# Mutating a minibinder against a Lysobacter pyrophosphokinase

The target is 2-amino-4-hydroxy-6-hydroxymethyldihydropteridine pyrophosphokinase, an enzyme of folate biosynthesis, from an unclassified Lysobacter.

Target sequence: MQDVYVGFGGNLGDVAATFDAALSELLAESDARFISGSFLYRSPPWGGVAQPDYLNAVVHLQSARSAQSLLQLMLSIEKRHGRDRNTEVRWGARTLDLDLLLYGDSEIDEDHLQVPHPRVLARAFVVIPLLDIADSQLRVNGVTLRDAAETHSGAIIEKLPRQIQPESKHEADSTT

The binder is a 75-residue minibinder with two helices.

Starting sequence: QRRLRREYRRMRRRIRIYLKLKARLQARIIRVRGQGPEGGARAEELAEILYRFEEEYDRLVRQYRRARRRERERQ

The predicted pose of the binder on its target:
């Protein structure tokens, strides 16, 4: 079993509901144990295209799946939620982004899989929610989460009063 | 061993510096975009600069990780 951290992002549709649904799919299909979820955070988009603000969150789960297998599952979940990589623009609007941030204490550097995610510390909307659920002294790419968060002290980012969580069993069991 | 510790410390410091520079550029892009249509065009120019900073950051992280991997293999 590996401790896995997954980043969630999006700015199209009912984003909070999409996060909870995608988390439930990820847990069920990877046979993973949910450990904790961060709060949701809102931030302005970076891109040059006018678009809604982004929501982001991070999840801690435990899984026996390989990092490669988890990545493939995450790509398929993104597609189920309407991601079309053929028409996307850099920094454009998204229904759902899933990022494999950390996989145990592994370091993987392959053409299509990099863990720790190379930009895990470079995004306020990743580092700040990651601090809700991970040790601030955790060192990633030679830098603690605390030190990385300090580099983002000027970021425009708002903590929302909602945490990412799996869909309730009542809702998931509904036959309607 | 003492030389290796100084090298790792130097690499970590460089990574921290680049994180700070990237964060400043990101904040500037957001601020400039809020200044109307001309701000949007300027934000796109700054985003290209951010892309080059991201490439440099990725390079520094890979150098650090390669150095760590070689040290672990020696032990």

The site consists largely of target loops, which present Trp46 and Trp91, the basic Arg90, Arg119 and Arg123, and the stretch from Asn141 to Val143. Helical segments add Leu121, Ala122, Thr151 and His152, while Glu107 and Asp109 supply negative charge.

All structures and changes in binding described here come from computation, not measurement. Each trial is compared with the parent sequence, meaning the best design up to that point, and every mutation is in the binder.

## Trial 1: Arg12 to Thr

Changing Arg12 to Thr likely makes no difference to binding. In the first helix, Arg12 rests against target Gly142, close to the like charge of target Arg139. Threonine keeps the glycine contact and removes the charge, so any repulsion here appears to cost little. The parent sequence is unchanged.

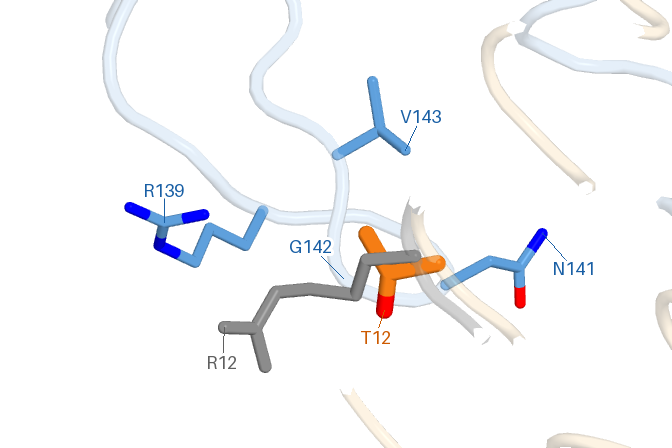
Arg12 to Thr, with the old side chain gray, the new one orange, and target Arg139, Asn141, Gly142 and Val143 blue. Here and below, any dashes link polar atoms that lie close in one sampled model; a bond that most other predictions lack is treated as absent in the text.

## Trial 2: Arg16 to Pro

Bearing the Arg16 to Pro mutation, the binder is predicted to bind more strongly. This first-helix arginine forms a salt bridge with target Asp147 but also lies near target Arg139. Proline exchanges these interactions for nonpolar contact with target Val143. Better packing and less repulsion may outweigh the lost bridge, although proline usually strains a helix. The mutation is carried forward.

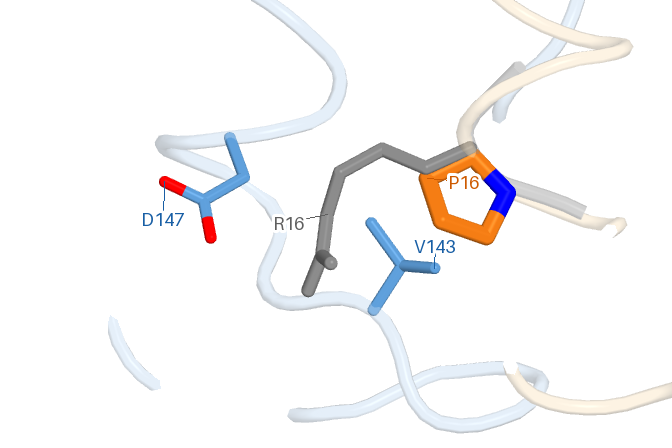
Arg16 to Pro beside target Val143 and Asp147.

## Trial 3: Gln26 to Trp

Modelling indicates that Gln26 to Trp weakens the interface. From the first helix, glutamine lies against target Trp46 and hydrogen bonds to the backbone of target Ala122. Tryptophan touches target Ser43, Trp46 and Ala155 but lacks that bond, and binder Arg33 loses its bonds to the target backbone at Trp46 and Gly47. Added bulk seems a poor exchange for well-placed polar groups, and Gln26 stays.

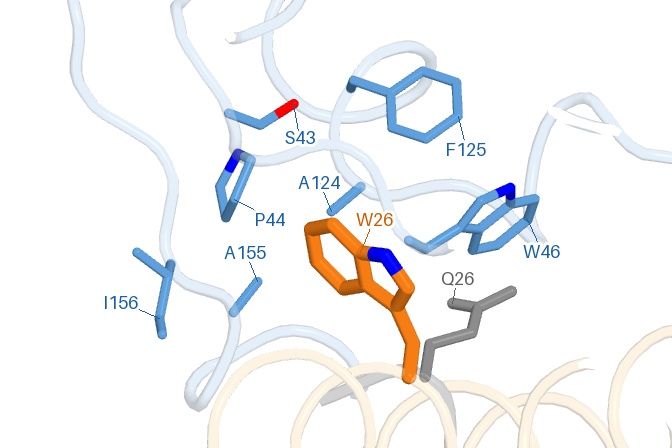
Gln26 to Trp among target residues including Ser43, Trp46 and Ala155.

## Trial 4: Ala43 to His, Ala47 to Leu, Asp58 to Val

For Ala43 to His, Ala47 to Leu and Asp58 to Val, the predicted outcome is a gain of affinity. All lie in the second helix, where the alanines make little or no target contact. His43 hydrogen bonds to the backbone of target Trp46 and meets Gly47, while Leu47 reaches target Trp46 and Trp91. Val58 gives up a salt bridge with target Arg119 to nestle against that residue and Pro118.

Greater burial of nonpolar surface plausibly helps, though no single mutation can be credited. All three enter the parent sequence.

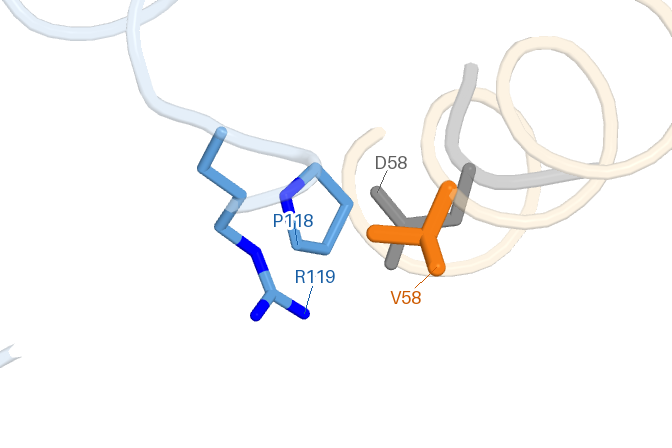
Asp58 to Val beside target Pro118 and Arg119.

## Trial 5: Gln75 to Glu

Gln75 to Glu leaves the predicted affinity as it is. Neither residue at the binder's C-terminus makes lasting contact with the target, so the new charge has no evident partner. The mutation is not kept.

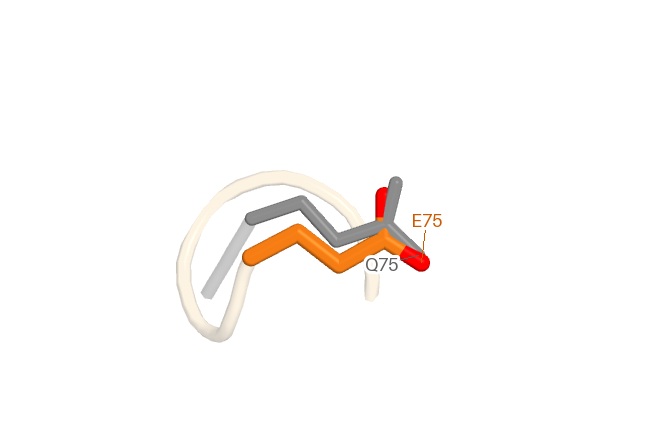
Gln75 to Glu, with no target residue near enough to draw.

## Trial 6: Ala27 to Arg, Ile29 to Val, Tyr51 to Val

Together, Ala27 to Arg, Ile29 to Val and Tyr51 to Val are likely an improvement. In the first helix, Arg27 reaches target Gly154, which alanine does not, while the shorter Val29 retains only a glancing contact with target Trp46. In the second, position 51 shifts from target Arg90 to Trp91, whose ring suits a compact hydrophobic neighbour.

The new contacts may compensate for the loss of binder Glu48's salt bridge to target Arg90, but their contributions cannot be separated. All three mutations are retained.

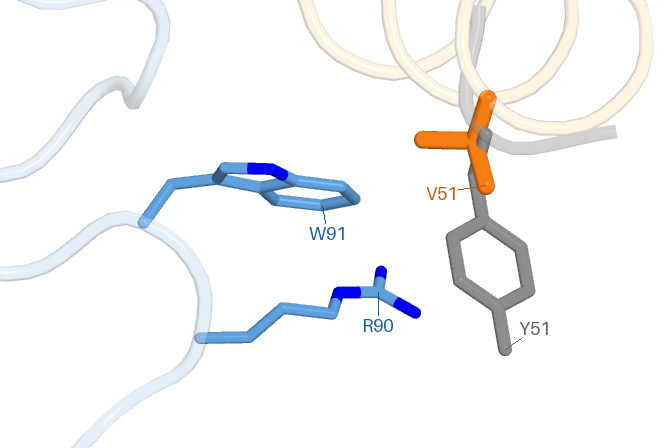
Tyr51 to Val beside target Arg90 and Trp91.

## Trial 7: Ala23 to Lys, Arg27 to Trp

With Ala23 to Lys and Arg27 to Trp, the binder is expected to bind far less strongly. Ala23, in the first helix, only brushes target Thr151 and His152; lysine presses against them and bonds to the backbone of target Ser153. Trp27 loses the contact with target Gly154, and binder Arg33 loses its bond to target Pro45. Lysine may be too long for this space and shift the helix, though either mutation could be responsible. Neither is kept.

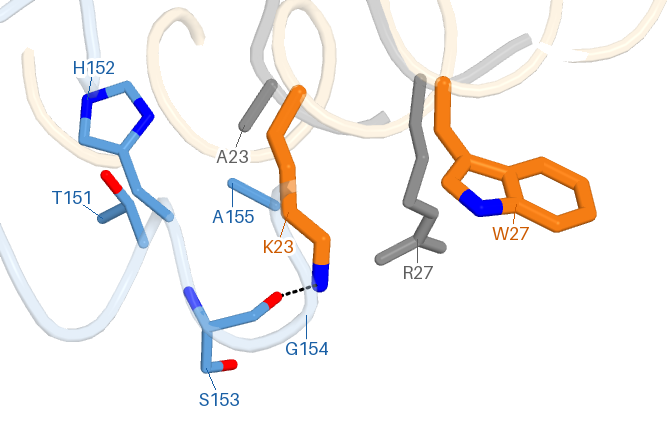
Ala23 to Lys and Arg27 to Trp along target Thr151 to Ala155.

## Trial 8: Arg33 to Phe, Tyr57 to Arg, Tyr64 to Phe

Modelling suggests that Arg33 to Phe, Tyr57 to Arg and Tyr64 to Phe greatly weaken the interface. In the parent sequence, first-helix Arg33 bonds to the target backbone at Pro45, Gly47 and Val49, while second-helix Tyr57 and Tyr64 touch target Ala122 and Asn141, respectively.

The variant cannot be placed reliably on the target, so its contacts are unknown. Phenylalanine's inability to replace the arginine's hydrogen bonds is one possible cause. The parent sequence stands.

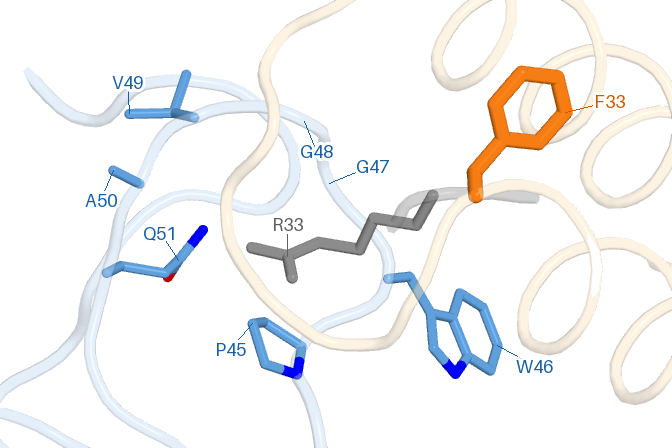
Arg33 to Phe, laid onto the earlier design's pose, beside target Pro45 to Gln51.

## Trial 9: Lys20 to Val

For Lys20 to Val, the prediction is no change in affinity. Lysine grazes target Thr151 from the first helix, and valine sits against it more fully, apparently adding too little to matter. Lys20 remains.

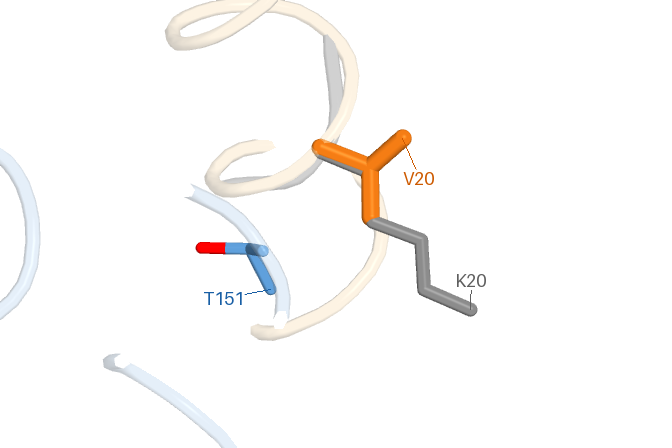
Lys20 to Val beside target Thr151.

## Trial 10: Arg2 to Pro, Lys22 to Leu

Arg2 to Pro with Lys22 to Leu improves the computed affinity. Position 2, at the start of the first helix, has no stable target contact in either form. Lys22 bonds to the backbone of target Ala122 but brings a positive charge close to target Arg123. Leucine removes that charge and only skims Ala122.

Binder Gln26 now bonds to the target backbone at Ala122 and Ala124, and binder Val29 settles against target Trp46. Leucine may relieve repulsion and free the backbone for glutamine, although it is not tested alone. Both mutations are carried forward.

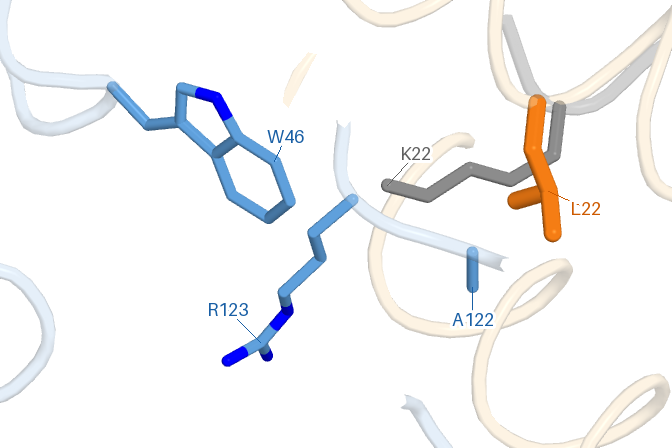
Lys22 to Leu near target Trp46, Ala122 and Arg123.

## Trial 11: Arg62 to Ala

Arg62 to Ala is likely neutral. Shortening this second-helix residue removes its salt bridge to target Asp109 and its contact with target Gln114, and binder Arg66 also parts from Asp109. Such ion pairs may contribute little because water competes for their charges. Arg62 stays.

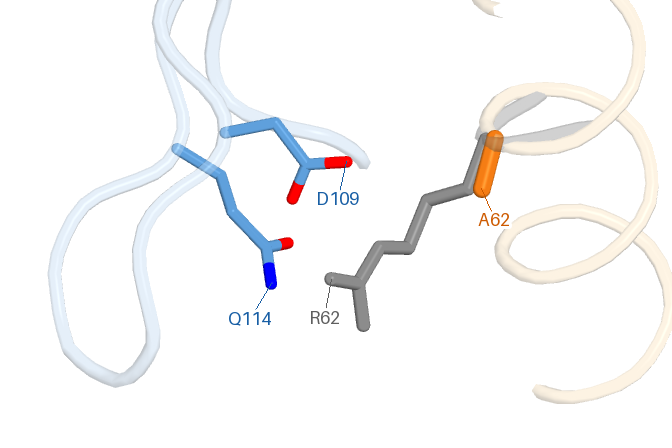
Arg62 to Ala near target Asp109 and Gln114.

## Trial 12: Val32 to Ala, Leu46 to Ala, Gln63 to Ala

Carrying Val32 to Ala, Leu46 to Ala and Gln63 to Ala, the binder is predicted to bind about as strongly as before. These positions, spread over both helices, do not engage the target before or after mutation. Binder Ile30 loses contact with target Trp46 at no apparent cost. The mutations are not adopted.

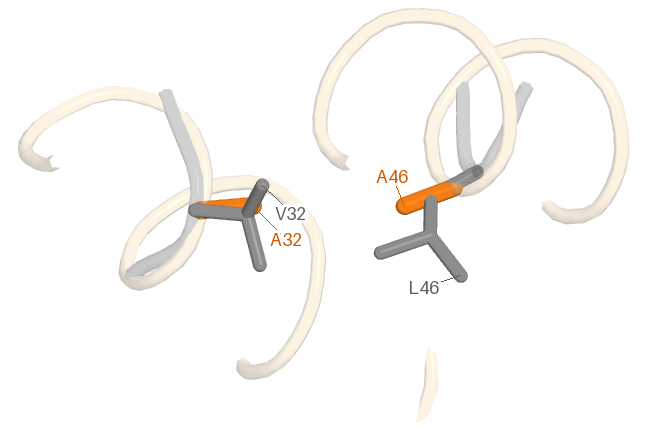
Val32 to Ala and Leu46 to Ala, with no target residue near enough to draw.

## Trial 13: Arg3 to Ala, Glu44 to Ala, Glu55 to Asp

In the model, Arg3 to Ala, Glu44 to Ala and Glu55 to Asp leave the strength of the interface intact. Positions 3 and 44 have no persistent target partner in either design. In the second helix, Asp55 forms a salt bridge with target Arg119 in place of Glu55's bridge to target Arg90, apparently an even exchange. The parent sequence is unchanged.

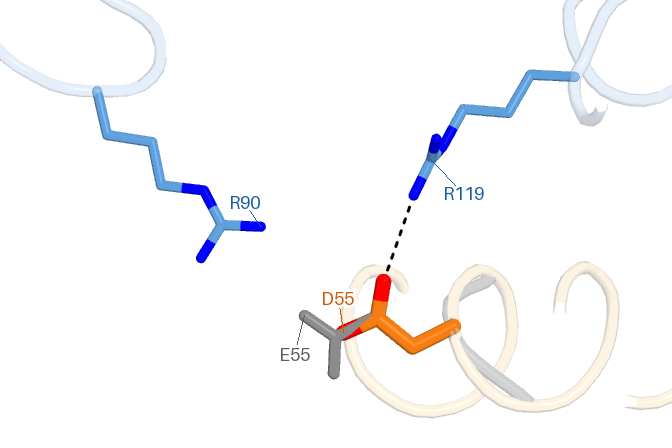
Glu55 to Asp with target Arg90 and Arg119.

## Trial 14: Ile30 to Ala

The predicted outcome of Ile30 to Ala is essentially unchanged affinity. This first-helix isoleucine contacts target Pro44, Trp46 and Ile156, whereas alanine scarcely reaches Pro44 and Ile156. Binder Gln26 also loses its bond to target Ala124, and binder Val29 its contact with target Trp46. The contacts do not explain why these losses are tolerated. Ile30 remains.

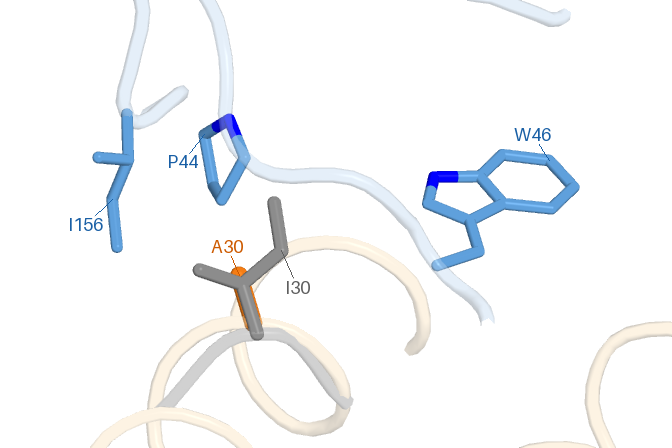
Ile30 to Ala near target Pro44, Trp46 and Ile156.

## Trial 15: Ile15 to Tyr, Gln26 to Tyr, Val51 to Gln

Ile15 to Tyr, Gln26 to Tyr and Val51 to Gln sharply weaken the predicted affinity. In the first helix, Tyr15 keeps isoleucine's contact with target Asn141, adds a hydrogen bond to it, and reaches target Leu121 and Val143. Tyr26 lies against target Trp46 and Arg123 but forfeits the backbone bonds to Ala122 and Ala124. Gln51 leaves target Trp91 for Arg90.

The lost bonds at position 26 echo the tryptophan trial and are a plausible cause, though the other mutations may contribute. None is kept.

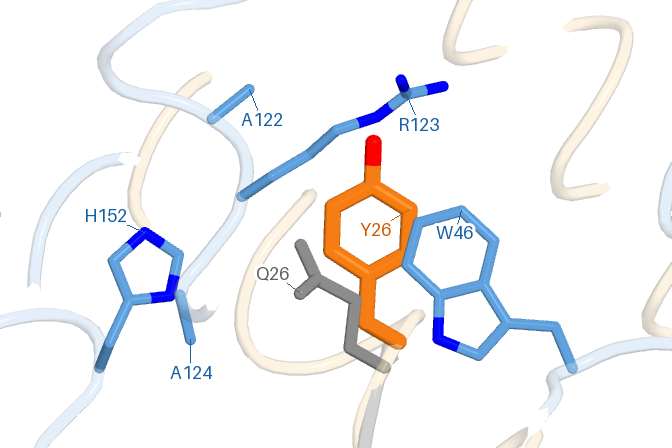
Gln26 to Tyr among target Trp46, Ala122, Arg123, Ala124 and His152.

## Trial 16: Ala23 to Lys, Gln26 to Asn, Arg68 to Ile

The combination of Ala23 to Lys, Gln26 to Asn and Arg68 to Ile is likely a major setback. Lys23 again bonds to target Ser153, this time losing alanine's contact with target His152. Asn26 bonds to the backbone of target Gly47 instead of Ala122 and Ala124, and no longer rests on target Trp46. Ile68, in the second helix, loses the salt bridge to target Glu107.

An amide at position 26 may need glutamine's reach, but the three effects are confounded. The parent sequence stands.

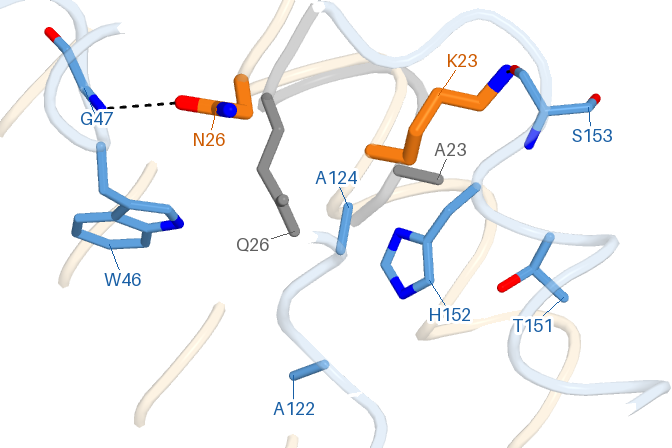
Gln26 to Asn and Ala23 to Lys with target residues including Trp46, Gly47, Ala122 and Ser153.

## Trial 17: Arg42 to Glu

Bearing Arg42 to Glu, the binder is expected to bind with much the same strength. Neither side chain engages the target from this second-helix position, which probably explains the tolerance of charge reversal. Binder Gln26 loses its bond to target Ala124, again without evident penalty. The mutation is not kept.

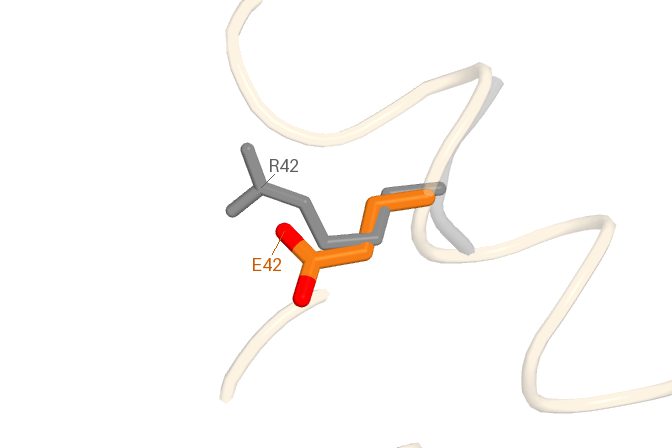
Arg42 to Glu, with no target residue near enough to draw.

## The resulting design and what the target favors

The best design overall comes from trial 10 and is predicted to bind far better than the starting sequence, with a confidently modelled interface. It carries Arg2 to Pro, Arg16 to Pro, Lys22 to Leu, Ala27 to Arg, Ile29 to Val, Ala43 to His, Ala47 to Leu, Tyr51 to Val and Asp58 to Val.

Final sequence: QPRLRREYRRMRRRIPIYLKLLARLQRRVIRVRGQGPEGGARHEELLEILVRFEEEYVRLVRQYRRARRRERERQ

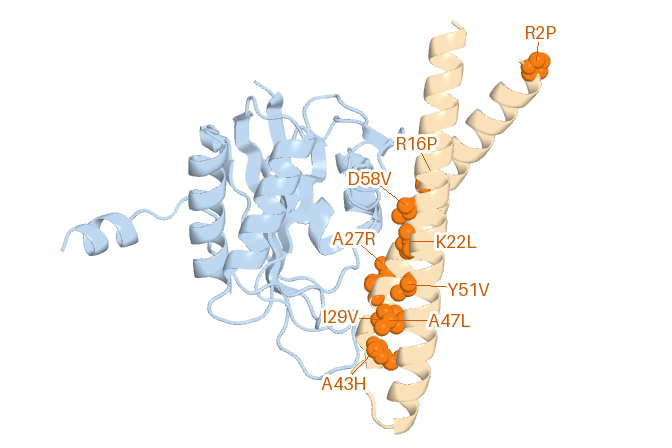
The final complex, with the target pale blue, the binder pale orange, and side chains that differ from the start as orange spheres.

The predictions favor a binder that combines nonpolar packing with hydrogen bonds to the target's backbone. Aliphatic residues at binder positions 29, 47, 50 and 51 cover target Trp46 and Trp91, Leu19 meets target Leu121, Ala122 and Val143, and Val58 lies against target Pro118 and Arg119. Binder Gln26, Arg33 and His43 supply backbone bonds. Glutamine at 26 has the most support, since every variant replacing it fares worse, and its bond to target Ala122 appears more important than that to Ala124.

Binder Glu54 and Glu55 complement the target's arginines, and the predictions favor uncharged residues at binder positions 16 and 22, near target Arg139 and Arg123. Salt bridges to target Asp109 and Asp147 appear dispensable, as does the bulk of binder Ile30.

The predictions disfavor aromatic residues at binder position 26. On the weaker evidence of combined mutations, they also argue against shortening that glutamine, replacing Ala23 with lysine, or giving up Arg33. Extra contacts from a larger side chain seem to offer little when they displace the hydrogen bonds that hold the binder against the target's backbone.